The target is a protein-arginine phosphatase from Bacillales, an enzyme that removes phosphate from modified arginines. The site covers its phosphate-binding loop, the neighbouring loops and one face of an adjacent helix.

Target sequence, possibly one domain of the protein: MILYRVLFVCTGNTCRSAMAEALFRHRLEQEGIKGIEIRSAGVAAIPGGSASEGAIKALAKRNIPGDTHVSKPLDENLVRSSDLILTMTGSHKKAVVHLFPFAMDRTFTLKEFVDDDPTADIYDPYGGDDTIYEACARELEEVLSRLLQKLREHADN

Starting minibinder, 92 residues: QDEFPEDIEELLEAMEEVQKKLGDKFDEARLYMEYLEAMLENGIMTLDELFVIIEQMADGDDLPFKNPKNIKEIKELYKELAELIKEFKRRQ

In silico complex, binder last:
Amino acid sequence: MILYRVLFVCTGNTCRSAMAEALFRHRLEQEGIKGIEIRSAGVAAIPGGSASEGAIKALAKRNIPGDTHVSKPLDENLVRSSDLILTMTGSHKKAVVHLFPFAMDRTFTLKEFVDDDPTADIYDPYGGDDTIYEACARELEEVLSRLLQKLREHADN
Amino acid sequence: QDEFPEDIEELLEAMEEVQKKLGDKFDEARLYMEYLEAMLENGIMTLDELFVIIEQMADGDDLPFKNPKNIKEIKELYKELAELIKEFKRRQ
Repeated sequence: MILYRVLFVCTGNTCRSAMAEALFRHRLEQEGIKGIEIRSAGVAAIPGGSASEGAIKALAKRNIPGDTHVSKPLDENLVRSSDLILTMTGSHKKAVVHLFPFAMDRTFTLKEFVDDDPTADIYDPYGGDDTIYEACARELEEVLSRLLQKLREHADN
Repeated sequence: QDEFPEDIEELLEAMEEVQKKLGDKFDEARLYMEYLEAMLENGIMTLDELFVIIEQMADGDDLPFKNPKNIKEIKELYKELAELIKEFKRRQ
């Protein structure tokens, strides 16, 4: 039974949000946590696209298959069905709130949500080499560990 | 026509001029533009929604294209389009 839905958002849904989805879903599986569904989308995504090669390689180093990712445009149905919307940057947050103002109270940048100290953006690896994608994956892992802690505190159970 | 678009049909023509600069070298970007134009033309997408998408393409980071070559040139074209749409909206 799905009790809570988290949506990660970036521009193209091929790099940061795709990696965030895969990394966090994997972490929840490792922890045996059920009832949380993880999805991702892009404000300007091509429907049915793949994750970038750099994202797939970074995920593969962690034994996470990234070649099953299917890029999705952000739409009203995804937004309405999500309990928490976590954007990679402040620019993405502004876009989501502009298009879907009814979701303002549940839309945050990922770093804003997990940290009181506003380092608002996840660094963009797009167009970079494998070392840049790896650095992005490591940053996401650190932030997603804090996200898990925050979600557990919310659940009390 | 050779100045500033006054209606939606003229805006679509101006958008096609920007699209032609993408040419065959930027297939994914060109095809995505064709998709967006069709969505606007058929009333499926609003001008405000289009502007947000184009602005994200111009200023946002991770573009939806698998081949990131010529990314600066692609972003410059999207910036041109974003300014065109912004000015069109302002005049309405």

All structures and outcomes here are computed predictions, with no experiment behind them.

At the start, the binder's third helix lies against target Ala44, Ala95, His98 and Leu99. The following binder loop runs past target Ile46 and Tyr126, and its Asp62 forms a salt bridge with target Arg16. Mutations are always in the binder, and each design is built on and compared with the best so far, the template.

Design 1 combines Gln56Ala and Phe65Tyr. Gln56, in helix 3, hydrogen-bonds to target Thr11 and Ser91 and touches Val43 and Ala95, while loop residue Phe65 contacts target Ile46 and Tyr126. The design ranks worse. No reliable binding mode emerges, perhaps because alanine cannot reach most of glutamine's partners, though the added hydroxyl at 65 could also matter.

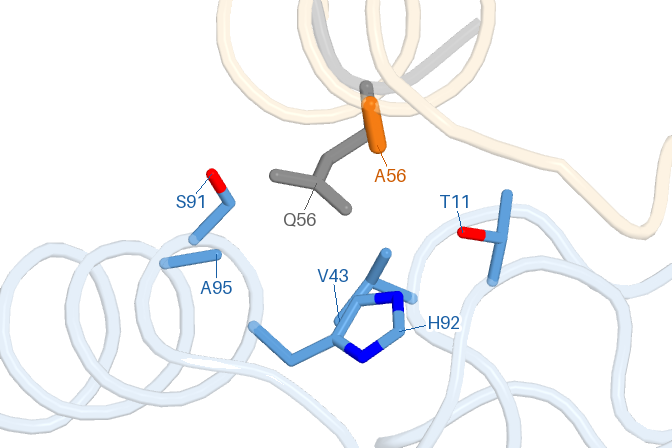
Gln56Ala, with the old side chain gray, the new one orange, and target Thr11, Val43, Ser91, His92 and Ala95 blue. In every panel, a dashed line is a polar contact in that particular model; some don't hold up in repeat predictions, and the text doesn't count them.

Design 2 makes Met57Asn in helix 3, plus Gly60Ala and Pro64Ala in the loop. Met57 and Pro64 both touch target Ala44, Pro64 also meets Ile46, and Gly60 has no steady partner. Predicted affinity decreases sharply, and the binder's placement becomes uncertain. Lost nonpolar packing may contribute, as may replacing glycine and proline, which often set a loop's shape.

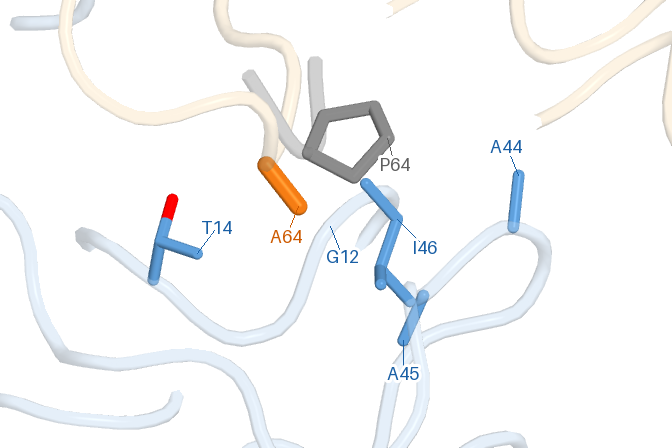
Pro64Ala laid onto the template's pose, near target Ala44 and Ile46.

Design 3 pairs Gln56Met with Asp59Gln in helix 3, replacing the hydrogen-bond partner of target Thr11 and Ser91 and an aspartate with no stable contact. The modelled interface improves, and this becomes the template. Met56 settles against target Thr11, Val43 and His92, while Gln59 stays uninvolved. A flexible nonpolar chain plausibly suits this recess, although the charge removed at 59 may also help.

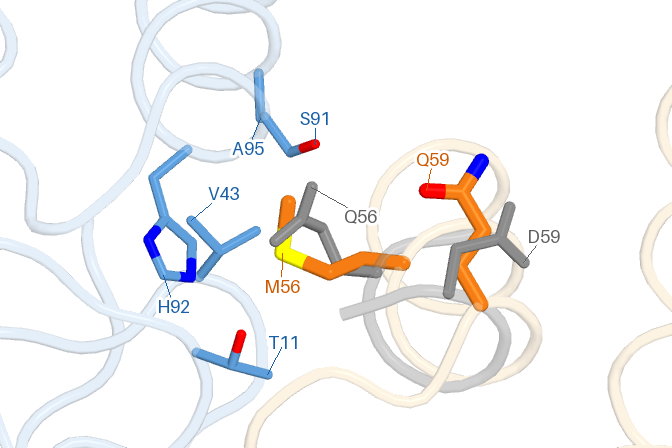
Gln56Met and Asp59Gln with target Thr11, Val43 and His92.

Design 4 brings Tyr35Leu in helix 2, Val52Thr in helix 3 and Ile71Leu in helix 4. On the target, Tyr35 touches Pro47, Val52 touches Ala95 and Leu99, and Ile71 touches Tyr126. The predicted effect is strongly negative, with no dependable pose. Threonine would put a hydroxyl on a nonpolar patch, but any of the three could be responsible.

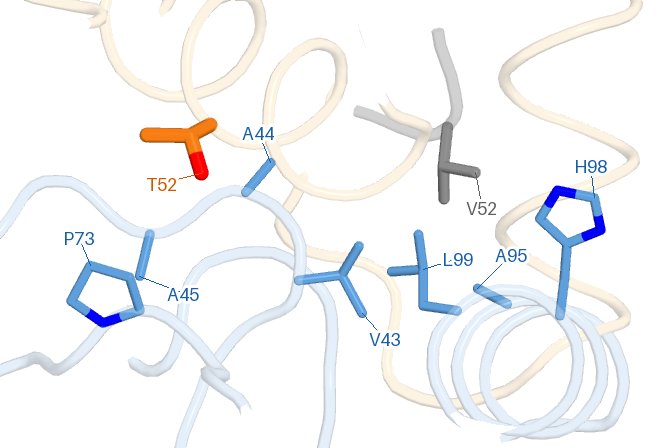
Val52Thr laid onto the template's pose, beside target Ala95, His98 and Leu99.

Design 5 carries Leu12Ile, away from the interface in helix 1, and Tyr32His, in helix 2, where tyrosine rests on target Ala44 and Ile46. The pair is predicted to be tolerated, and the template stays. His32 keeps only the Ile46 contact, so a smaller ring seems sufficient. Binder Asp62 trades a hydrogen bond to target Thr11 for a backbone bond to Gly12.

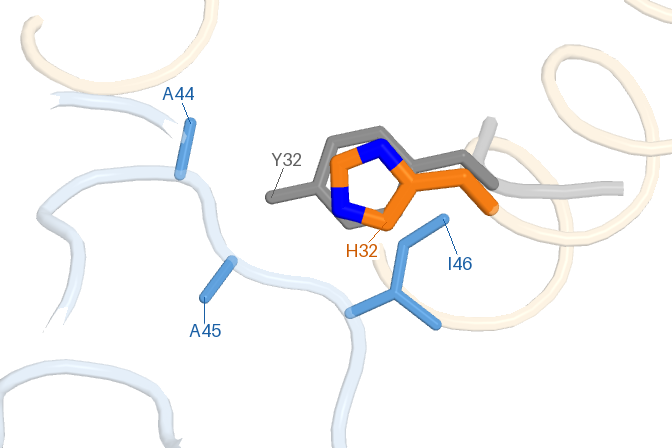
Tyr32His beside target Ala44, Ala45 and Ile46.

Design 6 alters the loop with Phe65Ile and Lys66Arg. Phe65 lies on target Ile46 and bonds through its backbone to Tyr126, while Lys66 hydrogen-bonds to target Ser50. It ranks far worse and cannot be placed with confidence. A branched isoleucine may distort the loop, or arginine's broader tip may fit poorly at Ser50.

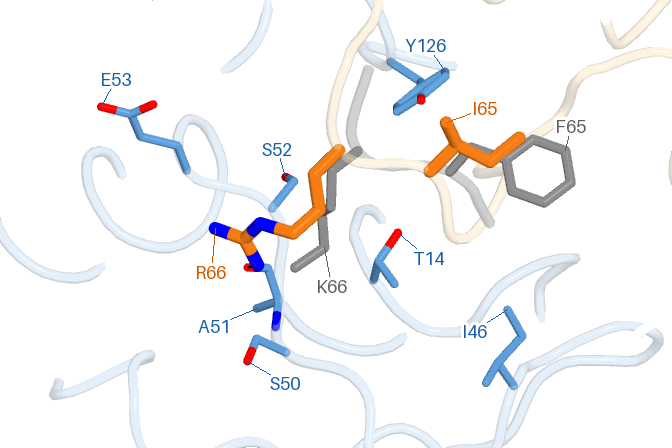
Phe65Ile and Lys66Arg with target Ile46, Ser50 and Tyr126.

Design 7 joins Met56Leu to Asp61His. Met56 sits among target Thr11, Val43 and His92, and loop residue Asp61 lies near the similarly charged target Asp124. The modelled interface deteriorates badly, leaving no clear pose. Removing a repulsion would ordinarily help and leucine is a mild substitution, so the contacts do not explain this.

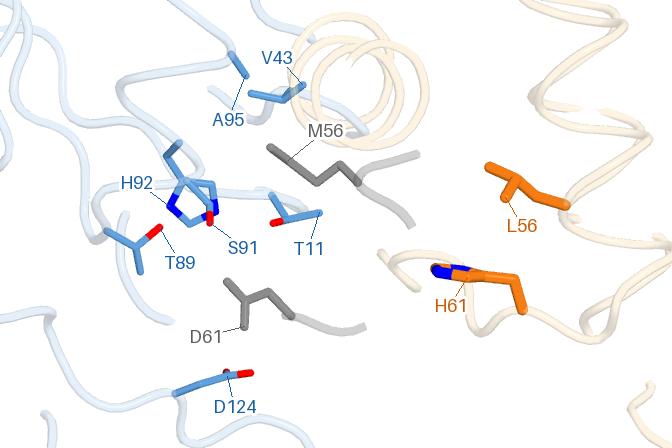
Met56Leu and Asp61His laid onto the template's pose, with target Thr11, Val43, His92 and Asp124.

Design 8 shortens two side chains through Tyr35Ala and Ile71Val, which touch target Pro47 and Tyr126 respectively. Predicted affinity decreases. Ala35 loses steady contact and Val71 only grazes Tyr126, while binder Ile53 leaves target Ala44. Binder Asp62 gains contacts, but apparently too little to offset the lost reach at the edges.

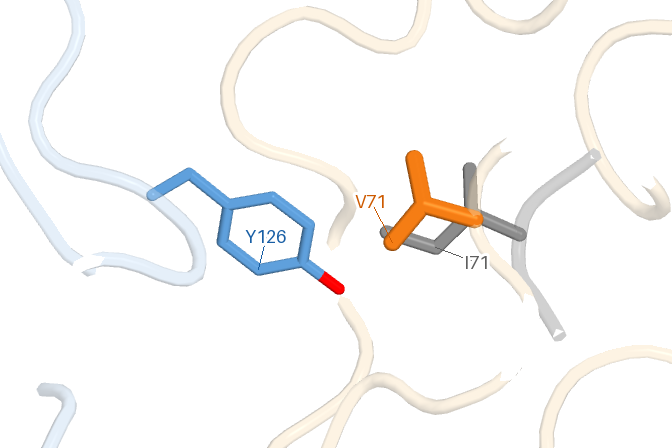
Ile71Val next to target Tyr126.

Design 9 introduces Tyr32Val, Leu63His and Ile71Tyr. Tyr32 covers target Ala44 and Ile46, while Leu63, in the loop, and Ile71 both lean on target Tyr126. This one ranks worse, and the binder shifts. Val32 hardly reaches its partners, His63 moves to target Tyr123, and Tyr71 finds no lasting contact. Despite some new packing elsewhere, helix 3 loses contacts with target Ala44 and His98. Aliphatic neighbours may suit the Tyr126 ring better.

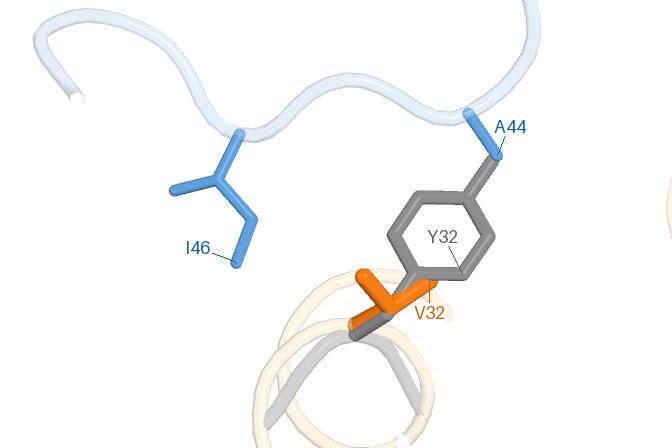
Tyr32Val near target Ala44 and Ile46, with the old binder laid onto the new pose.

Design 10 places Asp48Met and Val52Leu in helix 3. Asp48 hydrogen-bonds to target His98, and Val52 fits against target Ala95 and Leu99. The combination is predicted to be very damaging, and no trustworthy pose results. Methionine cannot reproduce that hydrogen bond, and leucine may be too bulky between the helices.

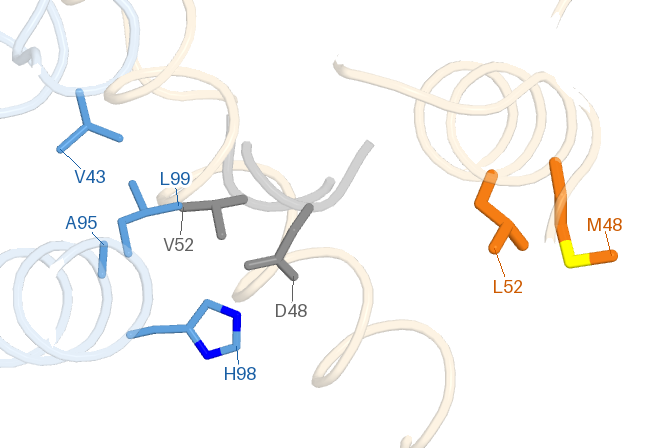
Asp48Met and Val52Leu laid onto the template's pose, facing target Ala95, His98 and Leu99.

Design 11 uses Val52Asp and Asp61His, changing the valine on target Ala95 and Leu99 and the aspartate near target Asp124. Predicted affinity decreases steeply, with the binding mode unresolved. Burying a carboxylate on a nonpolar patch is a likely cost, though Asp61His, shared with design 7, is also suspect.

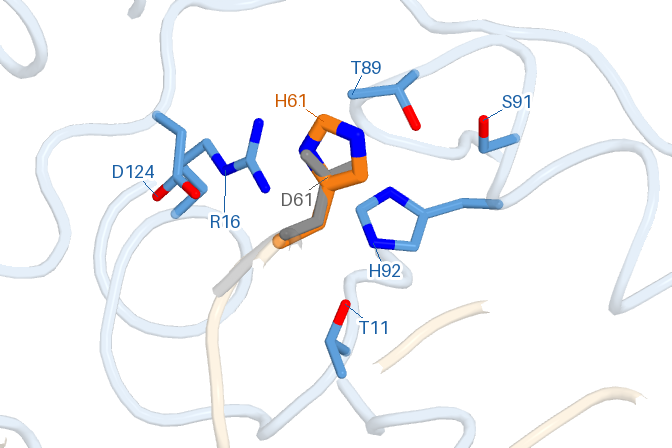
Asp61His with target Thr11, Arg16 and Asp124.

Design 12 consists of Asp2Asn near the N-terminus, Asp27Pro in helix 2 and Met56Ala. Only Met56 steadily touches the target, at Thr11, Val43 and His92. The predicted effect is negative. Ala56 retains just Val43, and binder Tyr35 and Asp48 lose target Pro47 and His98. An underfilled recess would agree with design 1, but proline may also disturb helix 2.

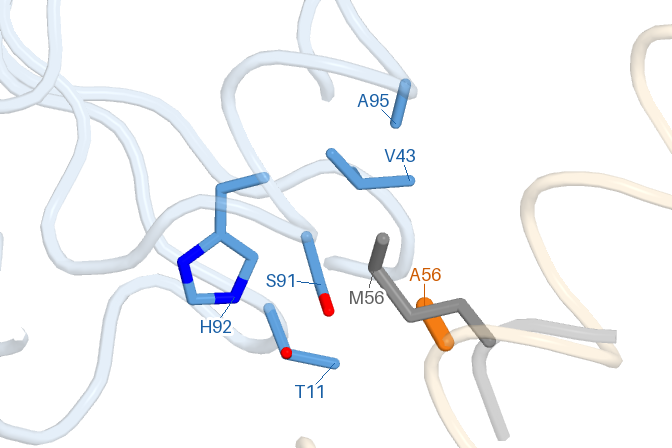
Met56Ala among target Thr11, Val43 and His92.

Design 13 makes the loop mutations Asp61Thr, near target Asp124, and Pro64Met, where proline rests on target Ala44 and Ile46. It ranks far worse. Thr61 gains a backbone hydrogen bond to target Thr11, but Met64 keeps only Ile46, and binder Asp62 and Phe65 lose their packing on target Tyr126 and Ile46. These scattered losses suggest an altered loop shape.

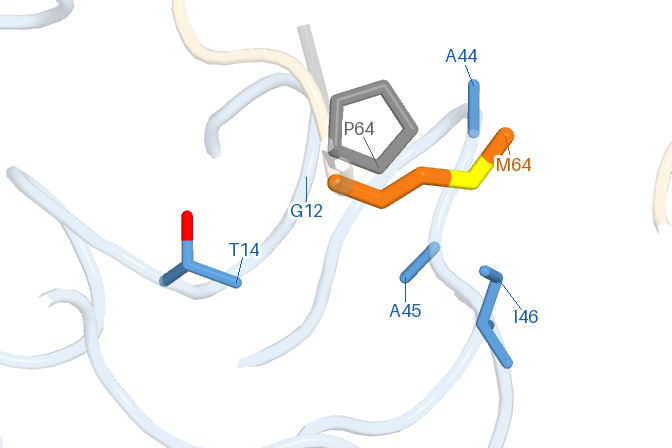
Pro64Met near target Gly12, Ala44 and Ile46.

Design 14 combines Phe26Leu, Met56Leu and Lys89Glu. Phe26, in a loop, and Lys89, in helix 4, lack stable target contacts, while Met56 occupies the recess by target Thr11, Val43 and His92. Predicted affinity is essentially unchanged, so the template stays. Leu56 keeps those partners and adds target Ser91. Leucine thus appears acceptable, which points toward Asp61His as the trouble in design 7.

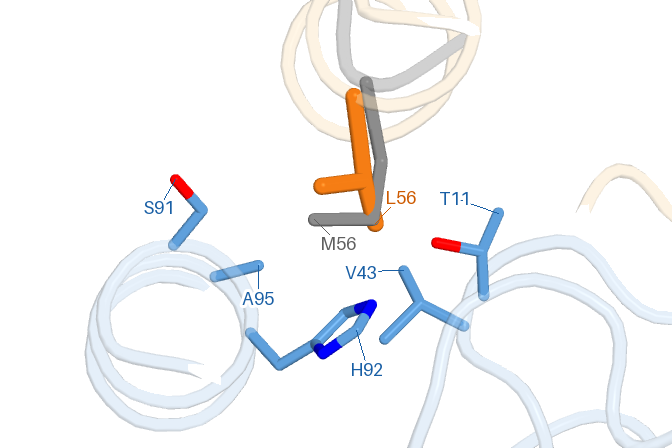
Met56Leu with target Thr11, Val43, Ser91 and His92.

Design 15 adds bulk through Ile53Phe and Asn67Trp. Ile53, in helix 3, touches target Ala44, whereas loop residue Asn67 has no regular partner. The modelled interface deteriorates severely, and no pose is well supported. Phenylalanine may crowd Ala44, or tryptophan may upset the loop.

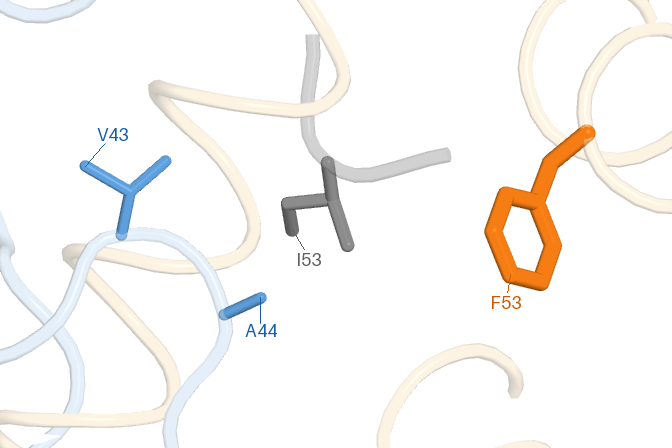
Ile53Phe laid onto the template's pose, by target Val43 and Ala44.

Design 16 has Ala29Val and Tyr32His in helix 2, where only Tyr32 holds target contacts, with Ala44 and Ile46. It ranks about level and is not carried forward. His32 again keeps Ile46, and binder Asp62 again bonds to target Gly12, supporting the idea that histidine can stand in for tyrosine.

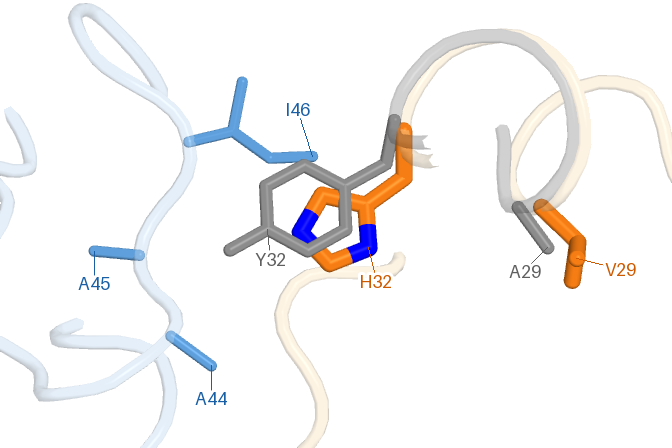
Ala29Val and Tyr32His with target Ala44, Ala45 and Ile46.

Design 17 makes Glu49Asp and Asp62Asn. Glu49, in helix 3, lies against target Leu99, while Asp62 pairs with target Arg16 and hydrogen-bonds to Thr11. The predicted effect is heavily negative, and the binder has no settled placement. The Asp62 carboxylate probably mimics phosphate, which neutral asparagine would do poorly, although shortening residue 49 may contribute.

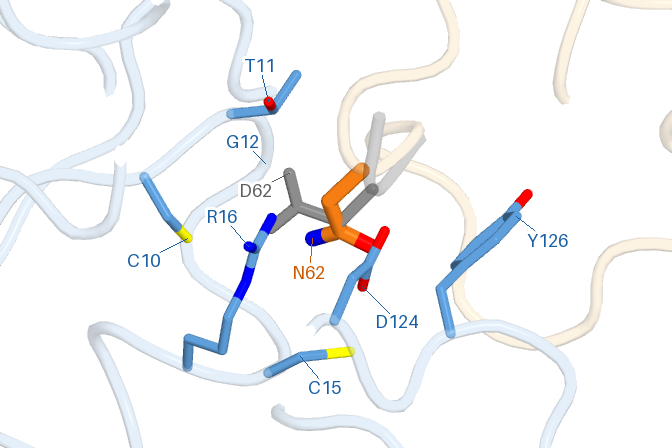
Asp62Asn with target Cys10, Thr11, Gly12 and Arg16.

Design 18 brings together Tyr32His, Ile44Glu and Met57Leu. Tyr32 touches target Ala44 and Ile46, Met57 touches target Ala44, and the binder's own Ile44 sits in a loop without steady contact. Predicted affinity increases, making this the template. His32 rests on Ile46, Leu57 keeps Ala44, and Glu44 remains uninvolved. Binder Asp62 gains the backbone bond to target Gly12 but gives up a Thr11 hydrogen bond and its Tyr126 packing. Since earlier His32 designs rank level, Leu57 or Glu44 may supply the gain, but the contacts do not settle it.

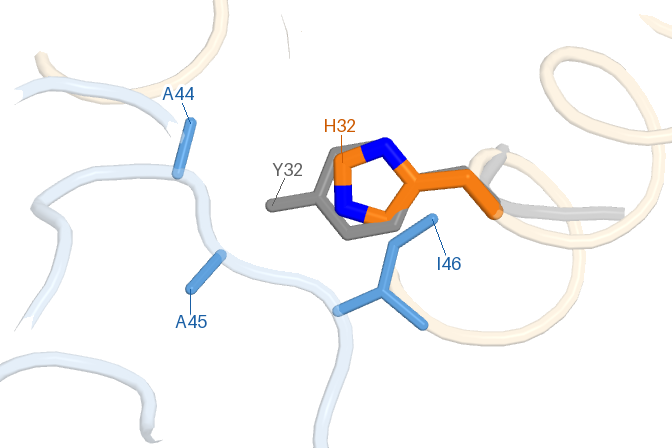
Tyr32His alongside target Ala44, Ala45 and Ile46.

Design 18 is the best overall and ranks far better than the start, with a confidently modelled interface. It carries Gln56Met and Asp59Gln from design 3, plus Tyr32His, Ile44Glu and Met57Leu.

Final sequence: QDEFPEDIEELLEAMEEVQKKLGDKFDEARLHMEYLEAMLENGEMTLDELFVIIEMLAQGDDLPFKNPKNIKEIKELYKELAELIKEFKRRQ

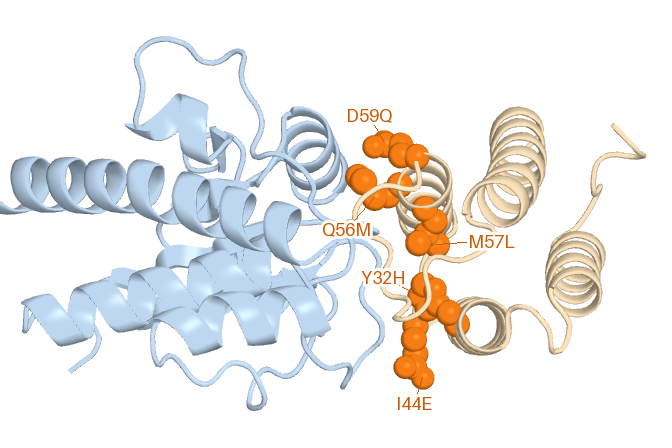
The final complex, with the target pale blue, the binder pale orange and side chains that differ from the start as orange spheres.

Because the mutations come in groups, preferences at single positions are inferences. The predictions favor a binder that presents Asp62 to target Arg16 and the phosphate-binding loop, with Gly60, Asp61, Pro64, Phe65 and Lys66 preserved around it. Along helix 3, they favor Asp48 for target His98, compact nonpolar Val52 and Ile53, and methionine or leucine at both 56 and 57. At the edges, they favor tyrosine or histidine at 32 for target Ile46, Tyr35 for target Pro47, and aliphatic Leu63 and Ile71 for target Tyr126. They disfavor neutralizing Asp62, reshaping its loop, adding polarity at 52 or bulk at 52 and 53, and trimming 35, 56 or 71 until they no longer reach their partners.